Student: The target is a START domain-containing protein from Mucilaginibacter.

Target sequence: MKKNCFILCLFLLWFTQAMGQGNWELKKDEDGIAVYTRKPAKGNLKELRVVCELEATKTQLINTLQNIGDYNSWVYSNKKSEIIKTVNPMNIIYYSQSRLPWPIKDRDLIVQLTIAPGQDALNIQAKSLPDYLPKEKDYVRVPYSLAVWKVTQTPANKLKVDYTFSVDPGGSIPAWLVNATITVGPYNSFYKLREILRAQKSPVIN

Starting minibinder: SEEIEEIIQEVREELEELEELKLKKLKKIFRKKFDEGKDFKGMNREEFEEYLEDVEDEFREEFRDQAQAYIAQLRALLEALQ

Backbone model:
Amino acid sequence: MKKNCFILCLFLLWFTQAMGQGNWELKKDEDGIAVYTRKPAKGNLKELRVVCELEATKTQLINTLQNIGDYNSWVYSNKKSEIIKTVNPMNIIYYSQSRLPWPIKDRDLIVQLTIAPGQDALNIQAKSLPDYLPKEKDYVRVPYSLAVWKVTQTPANKLKVDYTFSVDPGGSIPAWLVNATITVGPYNSFYKLREILRAQKSPVIN
Amino acid sequence: SEEIEEIIQEVREELEELEELKLKKLKKIFRKKFDEGKDFKGMNREEFEEYLEDVEDEFREEFRDQAQAYIAQLRALLEALQ
């Protein structure tokens, strides 16, 4: 009797959320690709960070990110991505569909990719625009996502990448399932990105 | 007080039992669905078990955070009733 009543009370409190932002916790560090998560200051959806080096120029990275239709070859879970509008080469609105592990229904999102080349750092933002297109019948529209890249040139003709990602995938998915799912793909995506960029290396002598 | 801490300890034990019960059911359901061929992003069995470990770890973390918050609220309530 008391155990059943206690369990029901715990169920009613299941939605109480923890307070306070956590420190970055290392989840994986292999082949020079470090993946971190941390608890946010508000809510239970963790933030993701990736730190790695790429053997490429800024121009090579920009060209790869502008190649929206190729995202399904290296972006984890991507079923397809297609350009909706090119405002200019550094400001592209695109549509993506993602396949997620059961029991998570497929998601779609509309993203504005903005690339800001600077003298010292390349700054890239991929921000969701959930209302830019009508919702699709078989997909859950992602209401919020933000990816931010800070990319600096190192002396060894390499790029240092500091990437952060936050998402609310929408739907009625428990935070712990979202948090497990967001950590599945980042290592593989950056590994594949690095391989794509390596395949572009030039034999040019200074 | 000693009486409050005894109540708190009983609640902790109930929370631990509940955690294990929920995890047992969760893992059973996920493995059943994997065996039925539900899409886990093209994962083979090794990749699926690694993903399931991450799911378990995140569930334990969130459950324990909420359990600690519940214990703190319960203690404050019991102390106020003294």
């Amino acid at each position: 009797m008391k155990k059943n009543c206690f369990i029901l009370c715990l169920f009613l409190l299941w939605f109480t959320q923890a307070m306070g932002q956590g420190n970055w916790e290392l989840k994986k560090d292999e082949d020079g690709i470090a993946v971190y998560t941390r608890k946010p200051a508000k809510g239970n959806l963790k933030e993701l960070r990736v730190v790695c080096e790429l053997e490429a120029t800024k121009t090579q990275l920009i060209n790869t990110l502008q190649n929206i239709g190729d995202y399904n070859s290296w972006v984890y879970s991507n079923k397809k991505s297609e350009i909706i509008k090119t405002v200019n080469p550094m400001n592209i609105i695109y549509y993506s569909q993602s396949r997620l592990p059961w029991p998570i229904k497929d998601r779609d999102l509309i993203v504005q990719l903005t690339i800001a080349p600077g003298q010292d750092a390349l700054n890239i933002q991929a921000k969701s625009l959930p209302d830019y297109l009508p919702k699709e019948k078989d997909y859950v529209r992602v209401p919020y996502s933000l990816a931010v890249w800070k990319v600096t040139q190192t002396p060894a003709n390499k790029l240092k990448v500091d990437y952060t990602f936050s998402v609310d995938p929408g739907g009625s998915i428990p935070a712990w399932l979202v948090n497990a799912t967001i950590t599945v793909g980042p290592y593989n995506s950056f590994y594949k990105l690095r391989e794509i960029l390596r395949a572009q290396k030039s034999p040019v002598i200074n | 007080s000693e009486e409050i801490e005894e109540i708190i300890q009983e609640v902790r034990e109930e929370l631990e039992e509940l955690e294990e019960l929920k995890l047992k059911k969760l893992k059973k359901i996920f493995r059943k669905k994997f065996d039925e061929g539900k899409d886990f992003k093209g994962m083979n069995r090794e990749e699926f078990e690694e993903y399931l470990e991450d799911v378990e770890d995140e569930f334990r973390e969130e459950f324990r955070d909420q359990a600690q918050a519940y214990i703190a609220q319960l203690r404050a309530l019991l102390e106020a009733l003294q």

All structures and effects on binding here are computed predictions, not measurements.

The first round puts E17D and L18F into the binder's first helix, where neither old residue steadily touches the target. Would this variant bind better or worse?

Tutor: Neither; it is predicted to bind about the same. The new side chains also find no steady partner, which probably explains it. The starting design remains our template.

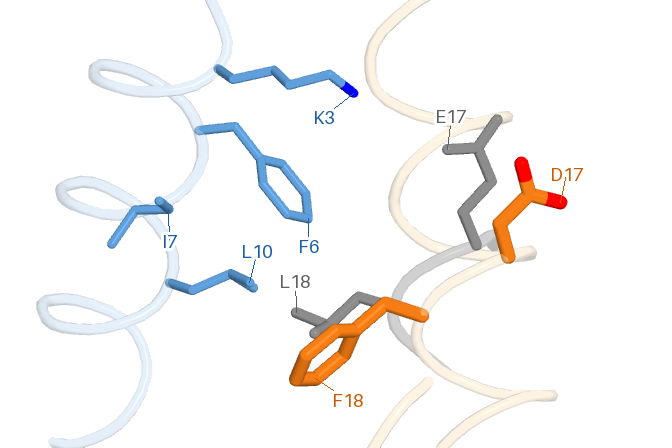
E17D and L18F near target Lys3, Phe6, Ile7 and Leu10, with old side chains gray, new ones orange and target residues blue. In every panel, a dashed line is a polar contact in that particular model; some don't hold up in repeat predictions, and the text doesn't count them.

Student: Do E14M and Q66M do anything to binding? Binder Glu14 has no lasting contact, and Gln66, in the second helix, grazes target Trp14 and Phe15.

Tutor: Not really; the pair is modelled as neutral. Neither methionine settles against the target, so the template stays.

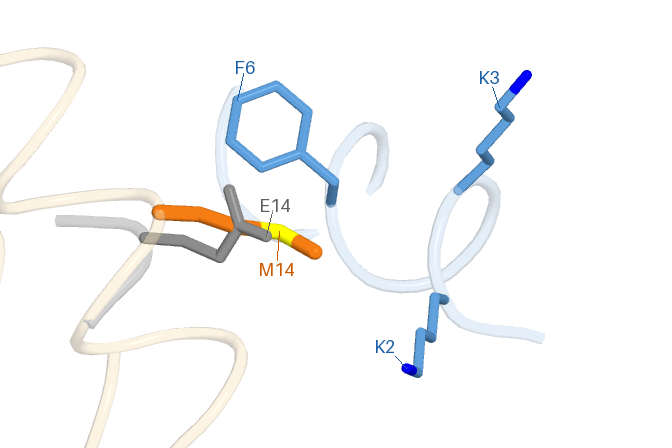
E14M near target Lys2, Lys3 and Phe6.

Student: Are D54I and E62D likely to reinforce the interaction? In the binder's second helix, Asp54 brushes target Ala180 and Thr183, while Glu62 rests against target Trp176 and hydrogen-bonds to its backbone.

Tutor: Yes, stronger binding is predicted, and this becomes the template. Ile54 packs against target Ala180, while Asp62 keeps touching target Trp176 without the hydrogen bond. Replacing a charge with a hydrophobic side chain beside alanine plausibly helps, but either mutation could be responsible.

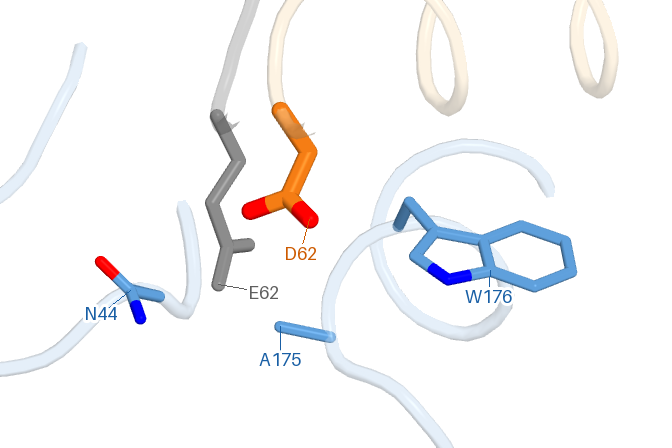
E62D beside target Asn44, Ala175 and Trp176.

Student: Is binding better or worse with K33W and M43F? Binder Lys33 lies against target Trp102, and Met43, in the binder's loop, skims target Tyr76 and Pro101.

Tutor: Far worse, by prediction, so both are dropped. The variant cannot be placed reliably on the target. The bulky rings may crowd the target's loop, though no contacts confirm that.

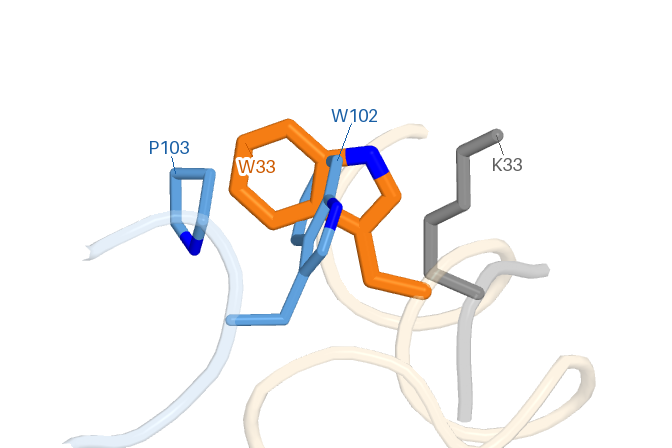
K33W by target Trp102 and Pro103, with the variant laid onto the template's pose.

Student: Do D39H and D65Y change anything? Binder Asp39 forms a salt bridge with target Arg99 and a backbone hydrogen bond with target Trp102. Binder Asp65 pairs with target Lys39.

Tutor: Predicted binding is about the same, so the template stands. His39 keeps the backbone bond and leans on target Trp102, while Tyr65 meets target Met19. Neighboring loop contacts rearrange, and the new packing may offset the lost salt bridges.

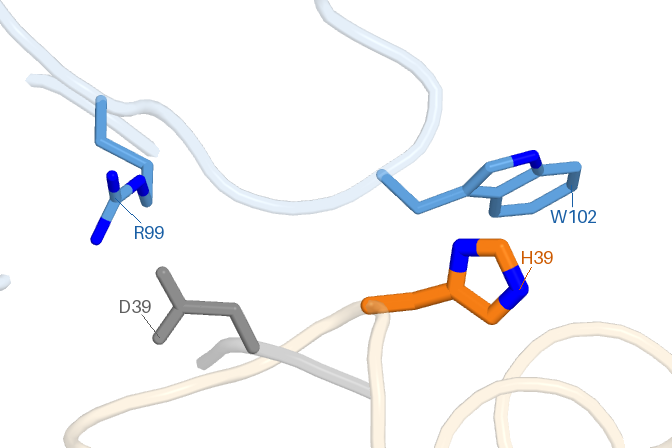
D39H beside target Arg99 and Trp102.

Student: Would E61F and Q73L reinforce the interaction? Binder Glu61 forms salt bridges with target Lys39 and Lys46, though it sits near the like-charged target Glu25. Binder Gln73 has no steady partner.

Tutor: No, they are expected to undermine it, and neither is kept. Phe61 touches both lysines but cannot pair with their charges, which probably costs more than easing the repulsion gains.

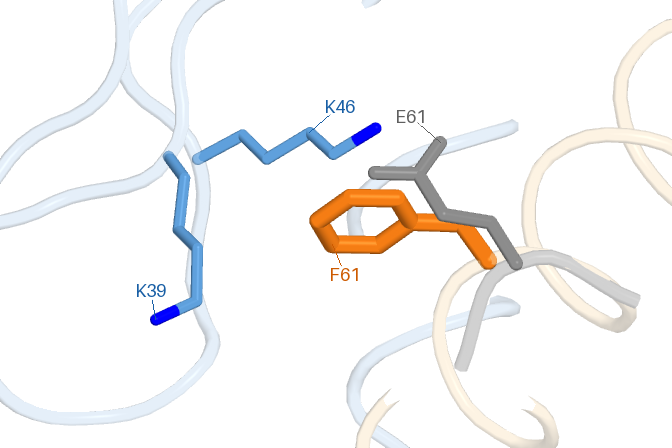
E61F with target Lys39 and Lys46.

Student: Suppose I order F30L with E58D: better or worse? Binder Phe30 contacts target Trp102 and Leu177. Binder Glu58 bridges to target Lys46 and lies along target Trp176, Asn179 and Ala180.

Tutor: Predicted binding drops sharply, with no dependable placement, so the template stays. Both mutations keep the general chemistry but shrink the side chain, suggesting that reach matters at one or both sites.

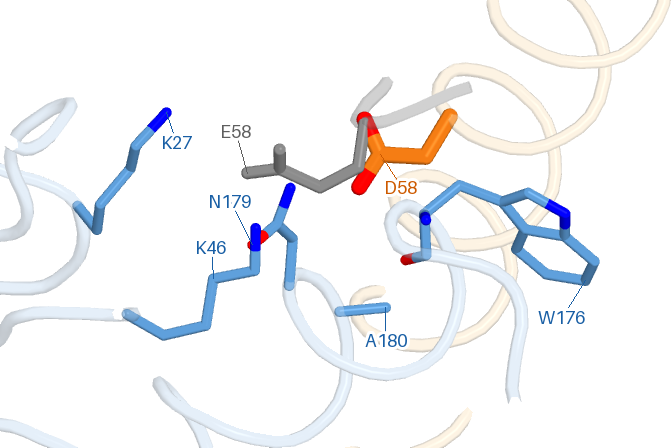
E58D among target Lys27, Lys46, Trp176, Asn179 and Ala180.

Student: Do Y51Q and Q73Y affect binding? Binder Tyr51 packs against target Pro101 and Val184 and hydrogen-bonds to target Thr181, while binder Gln73 is unengaged.

Tutor: Yes, they greatly weaken predicted binding and are discarded. No trustworthy bound arrangement emerges. Losing the ring that spans the target's loop and helix is the likelier cause.

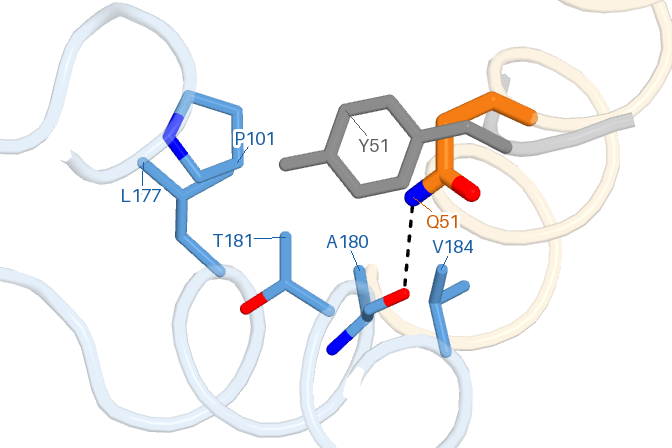
Y51Q facing target Pro101, Thr181 and Val184.

Student: Might M43I and Y51I strengthen the interaction? They replace that same tyrosine and the methionine that skims target Tyr76 and Pro101.

Tutor: No, modelled binding is far weaker, so the template holds. Neither isoleucine keeps a steady contact, and binder Asp39 loses its bridge to target Arg99. Some contacts form elsewhere, but isoleucine is probably too short to stand in for tyrosine.

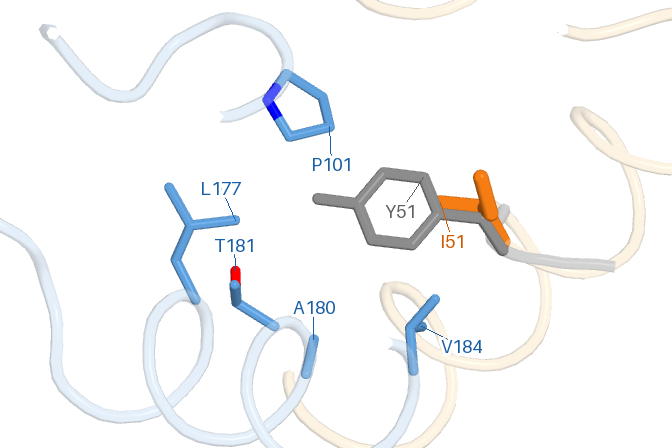
Y51I facing target Pro101, Thr181 and Val184.

Student: How does F59Q with L77A compare with the template? Binder Phe59 sits against target Trp176, and binder Leu77 has no stable target contact.

Tutor: It is predicted to bind far worse and is set aside. Its position on the target is uncertain. Glutamine may be a poor substitute for aromatic packing, although losing Leu77 could also unsettle the binder's fold.

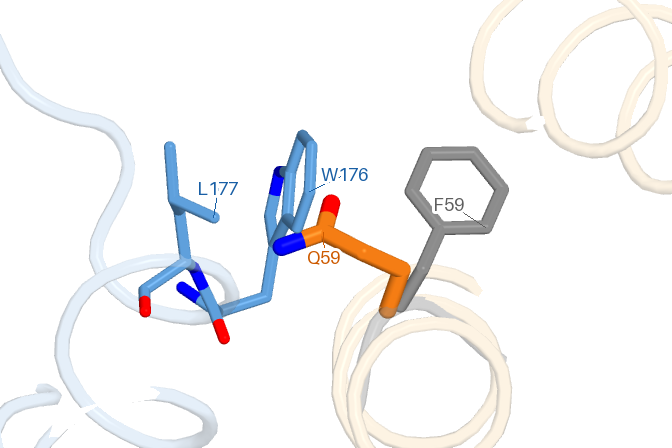
F59Q by target Trp176 and Leu177, with the variant laid onto the template's pose.

Student: Do F40I and Y70Q make a difference? Binder Phe40 touches target Trp102 from the loop, and binder Tyr70 touches target Cys9 and Leu13.

Tutor: Yes, computed binding weakens, so neither stays. Neither replacement holds a contact, and the bridge to target Arg99 goes too. Either lost ring could account for it.

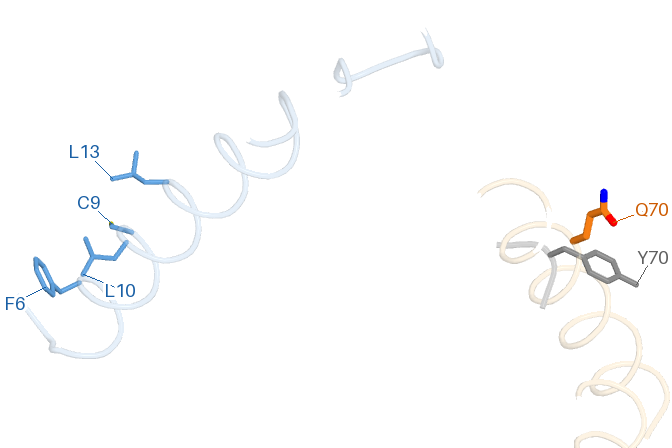
Y70Q near target Phe6, Cys9, Leu10 and Leu13.

Student: Are K41A and A69G likely to reinforce binding? Lys41, in the binder's loop, contacts target Tyr76, Ser77, Arg99, Leu100 and Pro101. Binder Ala69 has no regular partner.

Tutor: Yes, binding is predicted to improve, and both enter the template. Ala41 keeps target Arg99, Leu100 and Pro101. Binder Phe40, Met43 and Val55 gain packing with target Pro101, Val184 and Leu177, respectively. Removing a long positive side chain beside an arginine may let the loop seat better, though the glycine's share is unknown.

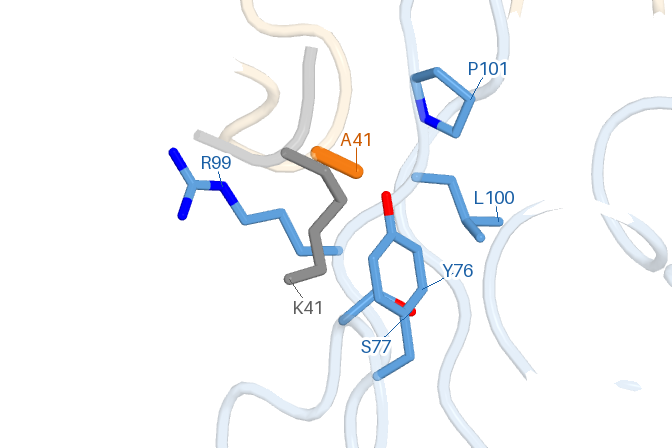
K41A with target Tyr76, Ser77, Arg99, Leu100 and Pro101.

Student: Would E14Q with Y51V bind better or worse than this new template? Binder Glu14 is unengaged, while Tyr51 now touches target Pro101, Ala180, Thr181 and Val184.

Tutor: Far worse in the prediction, so the template stays. Gln14 reaches target Phe6, but Val51 retains only target Val184 and cannot make the tyrosine's hydrogen bond. Again, a smaller residue seems unable to span this site.

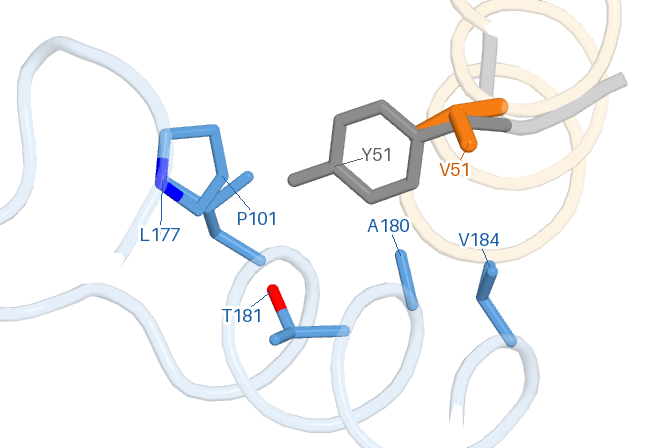
Y51V facing target Pro101, Ala180, Thr181 and Val184.

Student: Do F40Q and V55L do anything? Binder Phe40 lies against target Pro101 and Trp102, and binder Val55 against target Trp176, Leu177 and Ala180.

Tutor: Yes, they lower predicted binding and are dropped. Gln40 keeps both partners and even hydrogen-bonds to the backbone of target Trp102. However, Leu55 loses target Leu177, and binder Met43 moves from target Val184 to Pro101. Poorer hydrophobic fit may outweigh the added bond.

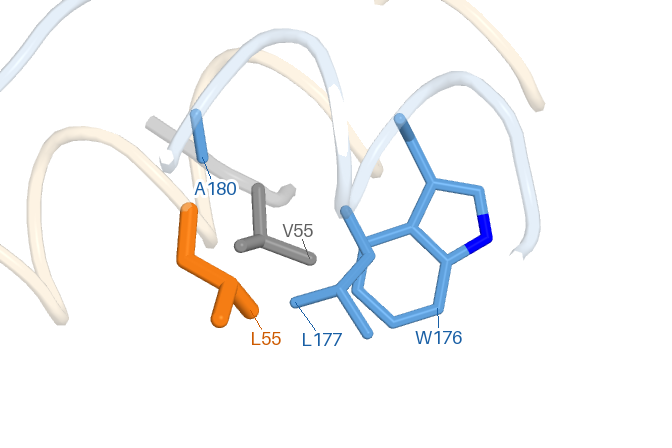
V55L against target Trp176, Leu177 and Ala180.

Student: Would E14Q and L74V reinforce the interaction? Neither binder position has a steady target contact.

Tutor: No, it is expected to stay much as it is, and the template is unchanged. Neither new residue engages, though binder Val55 loses target Leu177. Since E14Q seems tolerated here, Y51V probably caused the earlier drop.

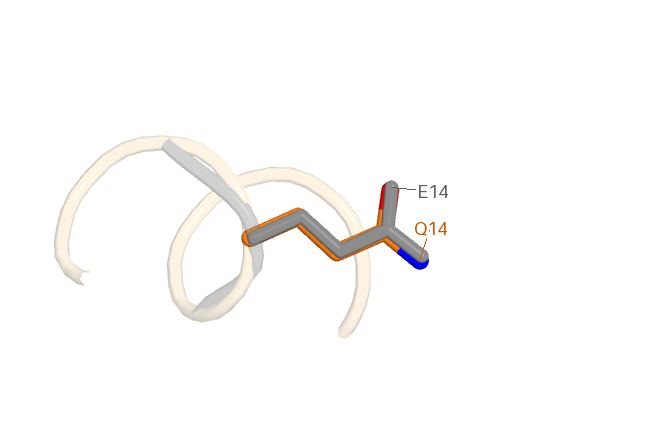
E14Q with the old binder laid onto the new pose and no target residue close enough to draw.

Student: Is E58V with F63Y better or worse? Binder Glu58 still bridges to target Lys46 and touches target Trp176, Asn179 and Ala180. Binder Phe63 has no consistent target contact.

Tutor: Modelled binding is far worse, so neither is kept. Val58 retains only target Trp176 and Ala180, and the binder shifts, shedding other packing. The salt bridge may anchor the helix, although Tyr63 could contribute to the shift.

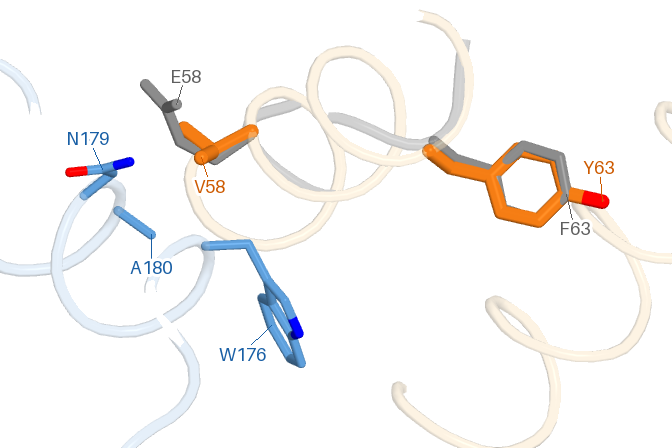
E58V and F63Y with target Trp176, Asn179 and Ala180, the old binder laid onto the new pose.

Student: Do M43I and Y70V alter binding? In this template, binder Met43 touches target Val184, and binder Tyr70 touches target Phe11.

Tutor: Yes, they are predicted to weaken it, so the template stands. Ile43 only grazes target Tyr76, and Val70 holds no contact. These branched side chains probably lack the reach.

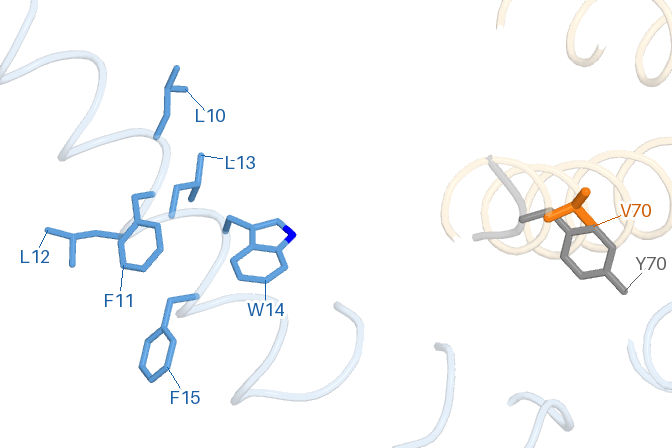
Y70V near target Leu10, Phe11, Leu12, Leu13, Trp14 and Phe15.

Student: Which design comes out best overall?

Tutor: The one carrying K41A, D54I, E62D and A69G. It is predicted to bind far better than the start, with a confidently modelled interface.

Final sequence: SEEIEEIIQEVREELEELEELKLKKLKKIFRKKFDEGKDFAGMNREEFEEYLEIVEDEFREDFRDQAQGYIAQLRALLEALQ

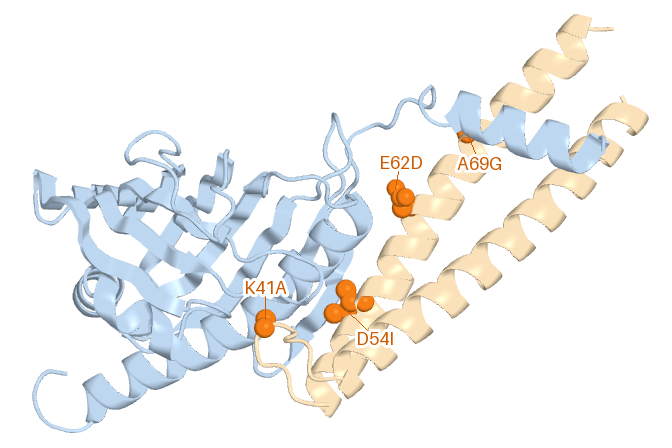
The final complex, with the target pale blue, the binder pale orange and side chains that differ from the start as orange spheres.

Student: What does this target want from a binder?

Tutor: The predictions favor hydrophobic coverage of the target's loop at Pro101 and Trp102 and its helix from Trp176 to Val184. On the binder, that means Tyr51 spanning the two, aromatic rings at 30, 40 and 59, aliphatic residues at 54 and 55, a flexible methionine at 43 and a small residue at 41. At the edge, they favor glutamates at 58 and 61 facing target Lys46, with the latter also reaching target Lys39.

Because mutations come in pairs, these individual preferences are inferences. The predictions argue most strongly against shrinking binder Tyr51 or Glu58, and also against removing interface rings, including Tyr70, neutralizing Glu61, or adding bulk at 33 and 43 together.